# Designing a minibinder for a Ger(x)C spore germination protein

The target is a Ger(x)C family spore germination C-terminal domain-containing protein from Paenibacillus.

Target sequence: MDSEKIKMVLSPNETRLYNLLSRSNLRTNLPAHTEGVMYQYYTERSSSDYKILNTESGKATIRYHIKIKGILEESSSPDLVTHSKLKKIQTAGEKELEDDISALLKKIHKSGLDPFGWGLHYGARHFNNDTEMEVWKDLYAGLDFQVEADVNIKYSGLIK

Starting binder sequence: DNLMIIIDIEGESDPKDIDEIIEVIEEAAELGASQLIMRVKEKLREKAREIAEEYGIEVIFLQ

In silico complex, binder last:
């Protein structure tokens, strides 16, 4: 097989996260590991956006913000779920999502590809700049990423 | 599973380029890919999509 044509392979989990970032309102299941248990939550609503920051300094940062409204899957809980436990699940889910998305963005950046269209977004904000392709090429090389997830999970089986 | 493969093909519309697209899509199918991101000249995009759909693969084109 000639692997020179294949630039990057995303695992099923990485593909799910890629789609979470590139589509509005992706409905999927995501994990939250806390206290030795893997919980699963369903993304009833999801959205993501990003901003390109610090471009005037010559070292750009792409900051992603992900918002999820989720439903905890009852079959994923071996114990009764209190309000305190649900909050722990939410916090663990946010951290895990932030870490996994950060790793995905770094993997894509290392490949040299721009499937999210970061360069097009940059170019749209810098019209009338004949050298914008050269500027973006330099910025791309030094890109840094920040990821913030806001996960809100509900569960109808809460115990007070 | 939703495996994604990103591929860069810059061929024109001659038969050699079509064969290359088929080979890559077949490789993606063997790897279990459900989605494929490709850079393909505009003339070849509809054909690439048609071929990939025969394997149940969704194609997204890079600009």
């Amino acid at each position: 097989m000639d692997s020179e044509k294949i630039k990057m392979v995303l695992s099923p989990n990485e593909t799910r996260l890629y789609n979470l970032l590139s589509r509005s309102n992706l409905r999927t299941n995501l994990p939250a590991h806390t206290e030795g248990v893997m919980y699963q939550y369903y993304t009833e609503r999801s959205s993501s956006d990003y901003k390109i920051l610090n471009t005037e300094s010559g070292k750009a940062t792409i900051r992603y913000h992900i918002k999820i409204k989720g439903i905890l899957e009852e079959s994923s809980s071996p114990d009764l779920v209190t309000h305190s436990k649900l909050k722990k699940i939410q916090t663990a889910g946010e951290k895990e999502l932030e870490d996994d998305i950060s790793a995905l963005l770094k993997k894509i950046h290392k490949s040299g590809l721009d499937p999210f269209g970061w360069g097009l977004h940059y170019g749209a904000r810098h019209f009338n700049n004949d050298t914008e392709m050269e500027v973006w090429k330099d910025l791309y090389a030094g890109l840094d990423f920040q990821v913030e997830a806001d996960v809100n999970i509900k569960y109808s089986g809460l115990i007070k | 599973d939703n495996l994604m493969i990103i591929i860069d093909i810059e061929g024109e519309s001659d038969p050699k380029d079509i064969d290359e697209i088929i080979e890559v899509i077949e490789e993606a199918a063997e790897l279990g890919a459900s989605q494929l991101i490709m850079r393909v000249k505009e003339k070849l995009r509809e054909k690439a999509r048609e071929i990939a759909e025969e394997y149940g693969i969704e194609v997204i084109f890079l600009q």

However plausible they seem, the structures and binding effects described here are predictions, not measurements.

## L3I and I9L

Problem: What happens when leucine and isoleucine trade places, with L3I in the binder's first strand and I9L in the following loop?

Solution: The exchange is predicted to stabilize the complex, and both substitutions are kept. Binder position 3 shifts from target V9 and S11 to P12, while position 9, previously without a steady partner, rests against target K5. Moving the side-chain branches may improve the fit at either site.

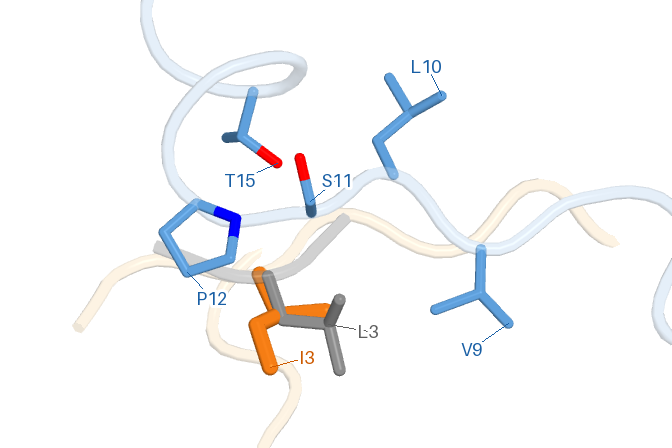
L3I near target V9, S11 and P12, with the old side chain gray, the new one orange and target residues blue. In every panel, a dashed line is a polar contact in that particular model; a bond that most other predictions lack is treated as absent in the text.

## M4H and E27Q

Problem: Building on that design, what do M4H in the first strand and E27Q in the first helix do?

Solution: They are predicted to destabilize the complex severely and are dropped. Binder M4 lies against target L10, T15 and Y18, and binder E27 against target M1 and I6, but the variant cannot be placed reliably. Polar, rigid histidine may suit methionine's largely hydrophobic site poorly.

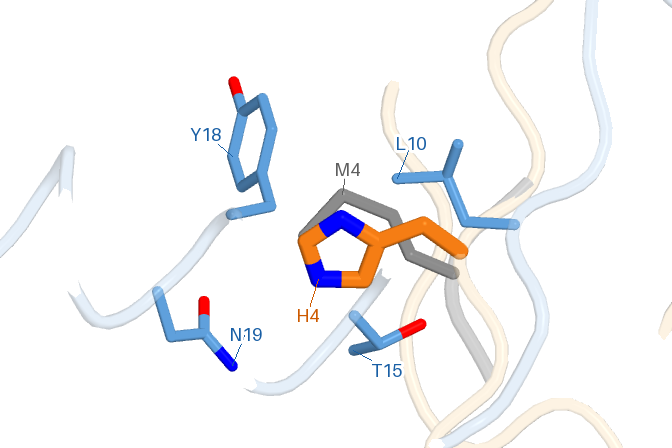
M4H with target L10, T15 and Y18.

## D8M and E27D

Problem: Suppose D8M removes a charge from the first strand while E27D shortens an acid on the helix. What follows?

Solution: The complex is predicted to be less stable, so neither stays. Binder position 8 trades its backbone hydrogen bond to target K5 and its packing on K7 for contact with target L113. Binder D27 and E23 both sit near target D2, where like charges probably repel.

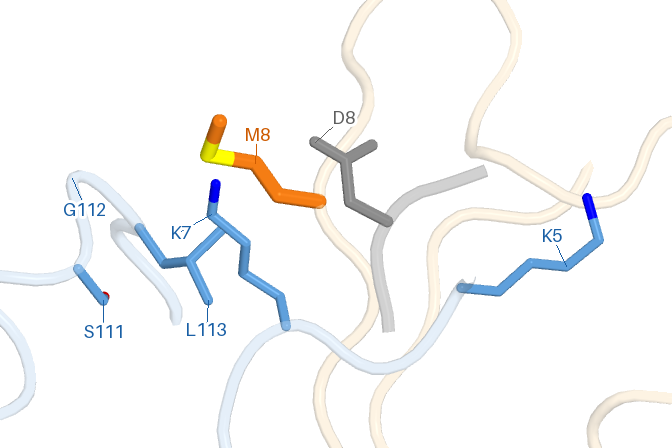
D8M with target K5, K7 and L113.

## I3H, D8E and L62I

Problem: How does the binder fare with I3H and D8E at opposite ends of its first strand, plus L62I near its C-terminus?

Solution: Strong destabilization is predicted, and the variant is discarded. Binder H3 contacts target T15 instead of P12, binder E8 loses the backbone bond to target K5, and binder I62 leaves target L113 and only grazes P115. Target L10 now pairs with the backbone of binder I5 rather than M4, suggesting that the strand slips out of register.

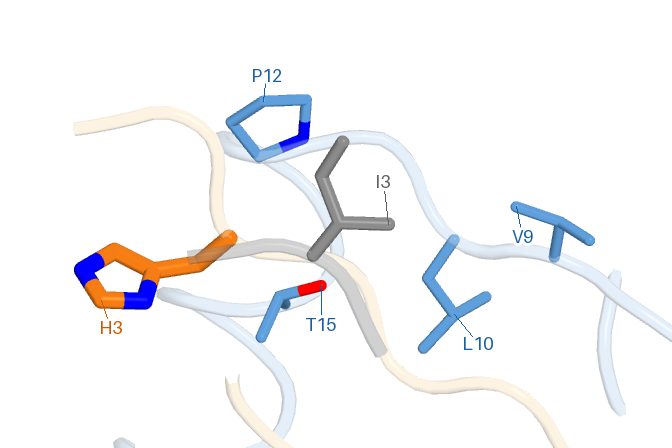
I3H with target L10, P12 and T15.

## N2H and I6V

Problem: What about N2H in the binder's opening loop together with I6V in its first strand?

Solution: This pair is predicted to destabilize the complex and is left behind. Binder position 2 loses its backbone hydrogen bond to target T15, keeping only glancing contacts. Binder V6 retains the backbone bonds to target K7 and M8 and also reaches L113, so the clearer local loss is at position 2.

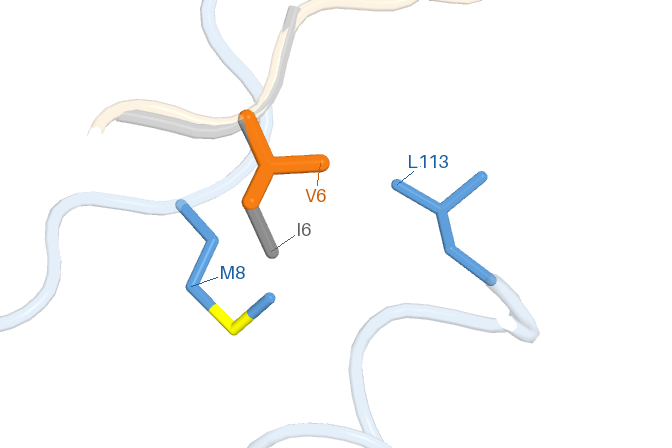
I6V with target M8 and L113.

## Q35E and I37R

Problem: Q35E and I37R put two new charges on the binder's second strand. How does the complex respond?

Solution: It is predicted to be far less stable, and both substitutions are rejected. In the best design so far, Q35 hydrogen-bonds to target N19 and I37 nestles against target Y18 and P115. The variant has no dependable binding geometry, perhaps because a charge is costly to bury against those rings.

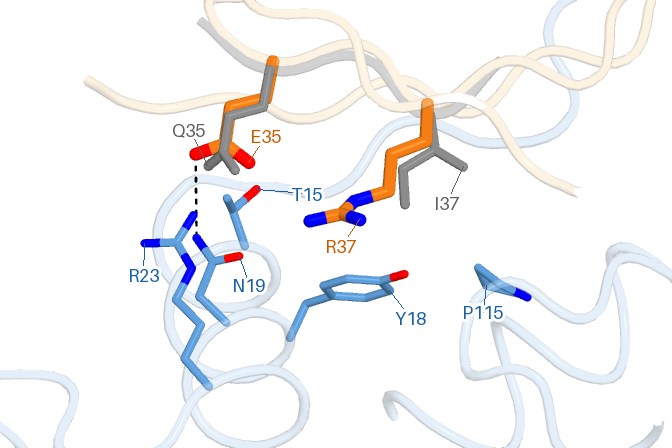
Q35E and I37R with target Y18, N19, R23 and P115.

## L9Q, E27Q and I37M

Problem: What comes of combining L9Q in the loop, E27Q in the helix and I37M in the second strand?

Solution: Together they are predicted to destabilize the complex, so none is retained. Binder Q9 lets go of target K5, as does binder V24, and binder Q27 merely brushes target S3, leaving M1 and I6. Binder M37 still meets target Y18 and P115, so lost packing near the target's N-terminus seems the likelier cause.

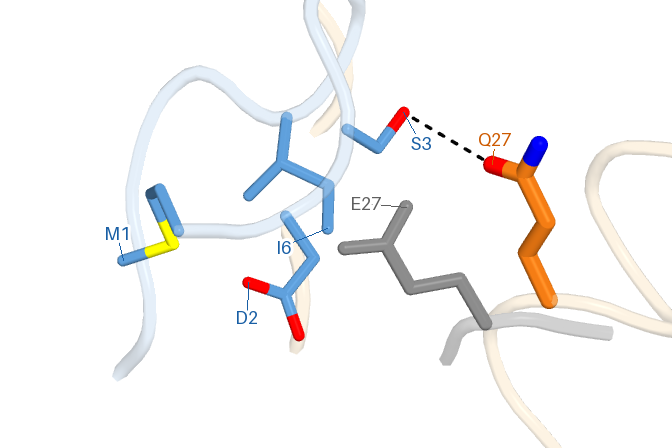
E27Q with target M1, S3 and I6.

## D8E and I37L

Problem: D8E lengthens an acid on the first strand, and I37L moves a branch on the second. Which way does stability go?

Solution: The prediction is destabilization, and the best design so far stands. Binder E8 preserves the contacts with target K5 and K7. Binder L37 holds target Y18 but loses P115, and binder E27 leaves target M1. Shape may matter here even when chemical character is conserved.

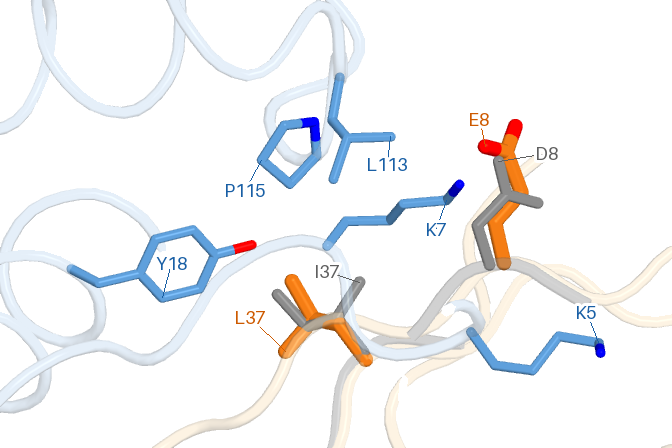
D8E and I37L with target K5, K7, Y18 and P115.

## I3Y, E27V and I37E

Problem: What should we expect from I3Y in the first strand, E27V in the helix and I37E in the second strand?

Solution: The trio is predicted to destabilize the complex greatly and is set aside. The old side chains touch target P12, M1 and I6, and Y18 and P115, respectively; the variant's placement is too uncertain for comparison. An acid in the hydrophobic site of binder I37 is one plausible cause.

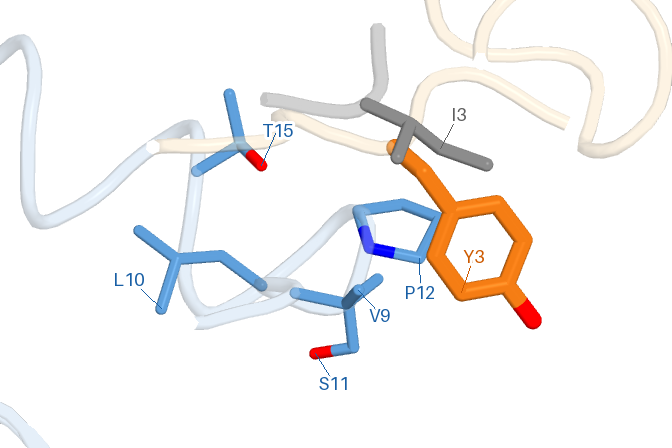
I3Y with target V9, S11 and P12.

## M4L and I6L

Problem: M4L and I6L place two leucines on the binder's first strand. What is their effect?

Solution: They are predicted to stabilize the complex, and both carry forward. Binder L4 preserves methionine's backbone bonds and its packing against target L10, T15 and Y18. Binder L6 stays paired with target K7 and M8 while extending its packing from M8 to K7 and L113. Binder D8 also reaches target L113. Fuller packing around an intact strand pairing probably explains the gain.

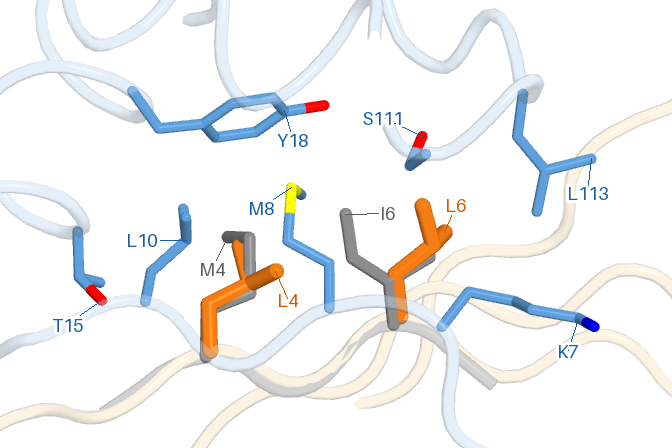
M4L and I6L with target K7, M8, L10, Y18 and L113.

## I5Q and L9E

Problem: What if I5Q and L9E make the first strand and its following loop more polar?

Solution: A steep fall in complex stability is predicted, so neither is adopted. Binder I5 covers target I6 and V9, and binder L9 leans on target K5, whereas the variant yields no trustworthy arrangement. An acid might seem a natural partner for lysine, but packing along its hydrocarbon stem may matter more.

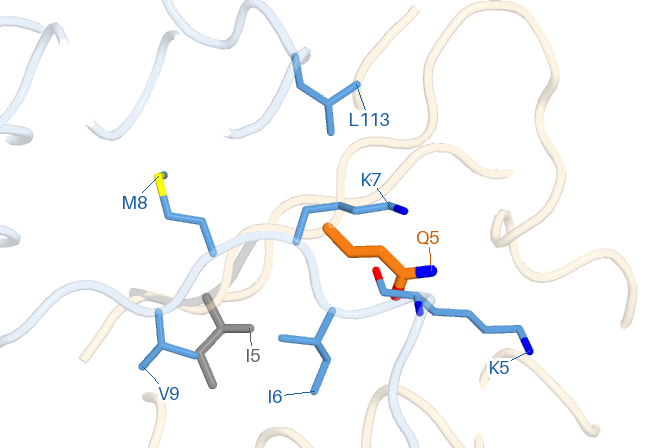
I5Q, overlaid on the earlier design's pose, with target I6 and V9.

## D8E, L31I and R39K

Problem: How do D8E in the first strand, L31I in the helix and R39K in the second strand play out?

Solution: They are predicted to destabilize the complex sharply and are not kept. Binder E8 maintains aspartate's contacts, and binder K39, like arginine, only skims target L113. Binder position 31 loses target M1, and binder L6 stops packing against target K7. These modest changes do not readily explain so large an effect.

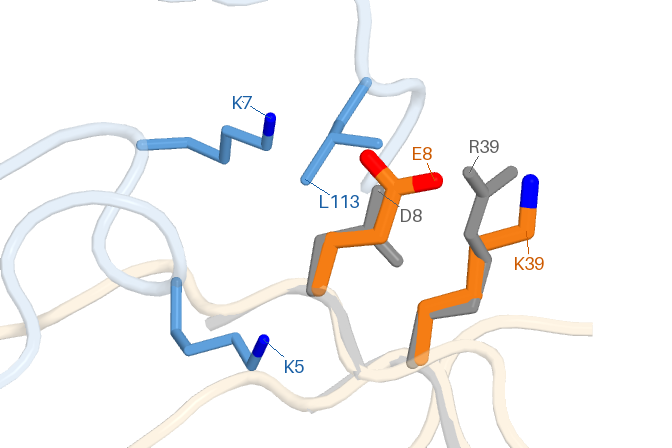
D8E and R39K with target K5, K7 and L113.

## D8S and E27Q

Problem: What happens when D8S and E27Q neutralize acids on the first strand and helix?

Solution: The modelled complex is heavily destabilized, so both acids stay. Binder S8 loses target K5, K7 and L113, and binder Q27 has only faint contact with target S3 and I6. Backbone bonds from binder N2 to target T15 and binder L4 to target L10 also vanish, suggesting disruption along the whole strand.

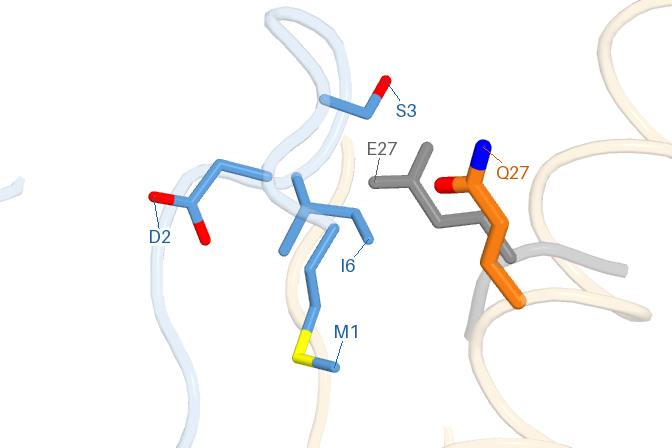
E27Q with target D2, S3 and I6.

## L6I and R39I

Problem: L6I restores the first strand's original isoleucine, while R39I makes the second strand more hydrophobic. What is the net result?

Solution: The pair is predicted to destabilize the complex substantially and is dropped. Binder I39 packs against target L113 and P115, where arginine hardly reaches L113. However, binder I37 loses target P115, binder L62 loses target L113, and binder I6 lacks leucine's packing on target K7. The new contact may come at its neighbours' expense.

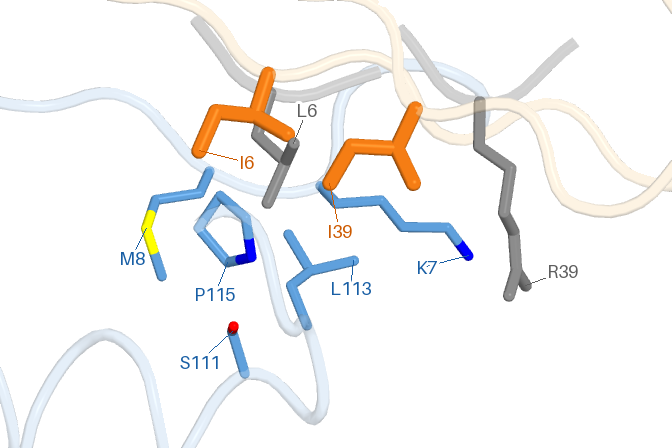
L6I and R39I with target K7, M8, L113 and P115.

## I5R and I7V

Problem: Within the first strand, I5R adds a charge and I7V trims a side chain. How does this variant compare?

Solution: Its predicted complex is much less stable, and it is rejected. Beforehand, binder I5 sits against target I6 and V9, while binder I7 only grazes target K5 and I6. No reliable placement emerges afterwards. As with I5Q, losing a hydrophobic side chain at position 5 is a likely cause.

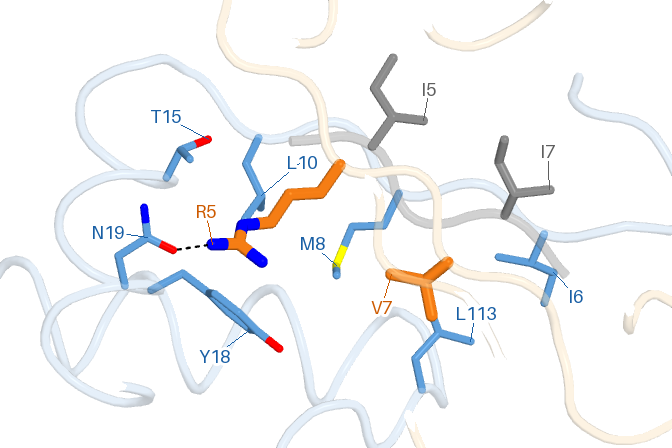
I5R and I7V with target I6, M8 and L10.

## I7V, S34T and V40I

Problem: What does I7V in the first strand do alongside the loop substitutions S34T and V40I?

Solution: This combination is predicted to stabilize the complex, and all three are kept. Binder position 7 still only brushes target K5 and I6, and neither loop position steadily touches the target before or after. Binder E27 gains target S3 while binder L31 loses target M1. The contacts offer no clear explanation.

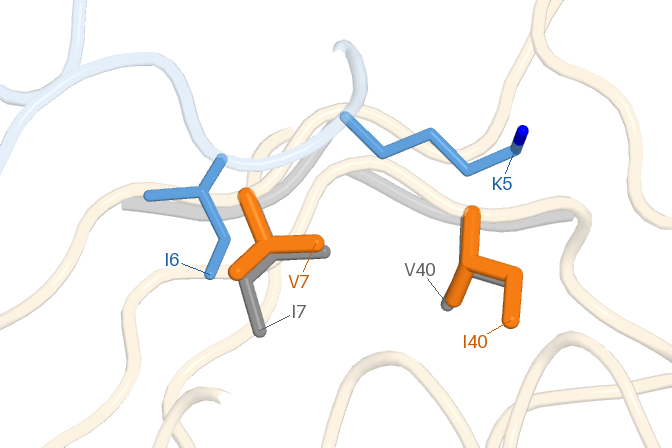
I7V and V40I with target K5 and I6.

## What this target wants from a binder

The best design overall carries L3I, M4L, I6L, I7V, I9L, S34T and V40I. Its interface is confidently modelled, and its complex is predicted to be far more stable than the starting one.

Final binder sequence: DNILILVDLEGESDPKDIDEIIEVIEEAAELGATQLIMRIKEKLREKAREIAEEYGIEVIFLQ

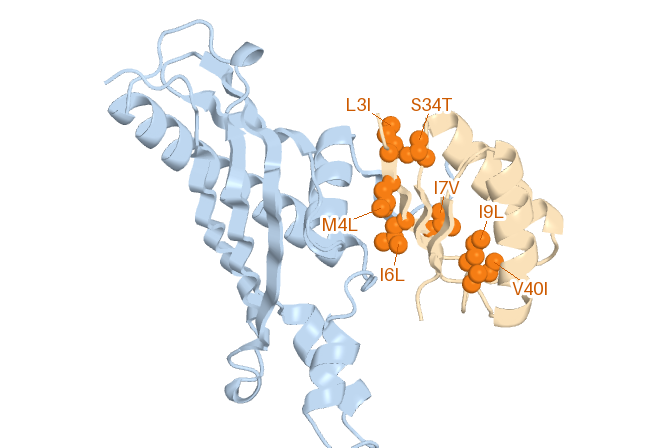
The final complex, with the target pale blue, the binder pale orange and side chains that differ from the start as orange spheres.

The predictions favor a binder strand whose backbone at positions 4, 6 and 8 pairs with target L10, M8, K7 and K5. Along it, they prefer aliphatic side chains: I3 against target P12, L4 against target L10, T15 and Y18, I5 against target I6 and V9, and L6 against target M8 and L113. Aspartate is favored at binder position 8, beside target K7, and leucine at 9, beside target K5.

Around that strand, the favored design keeps E27 against target S3 and I6, Q35 hydrogen-bonded to target N19, I37 on target Y18 and P115, and L62 on target L113 and P115.

The predictions argue against polar or charged replacements at binder positions 3, 4, 5, 9 and 37, and against disturbing the strand pairing. Every variant that alters binder D8, E27 or I37 fares worse, even with conservative replacements. Because the substitutions always come in groups, each single-position preference remains an inference.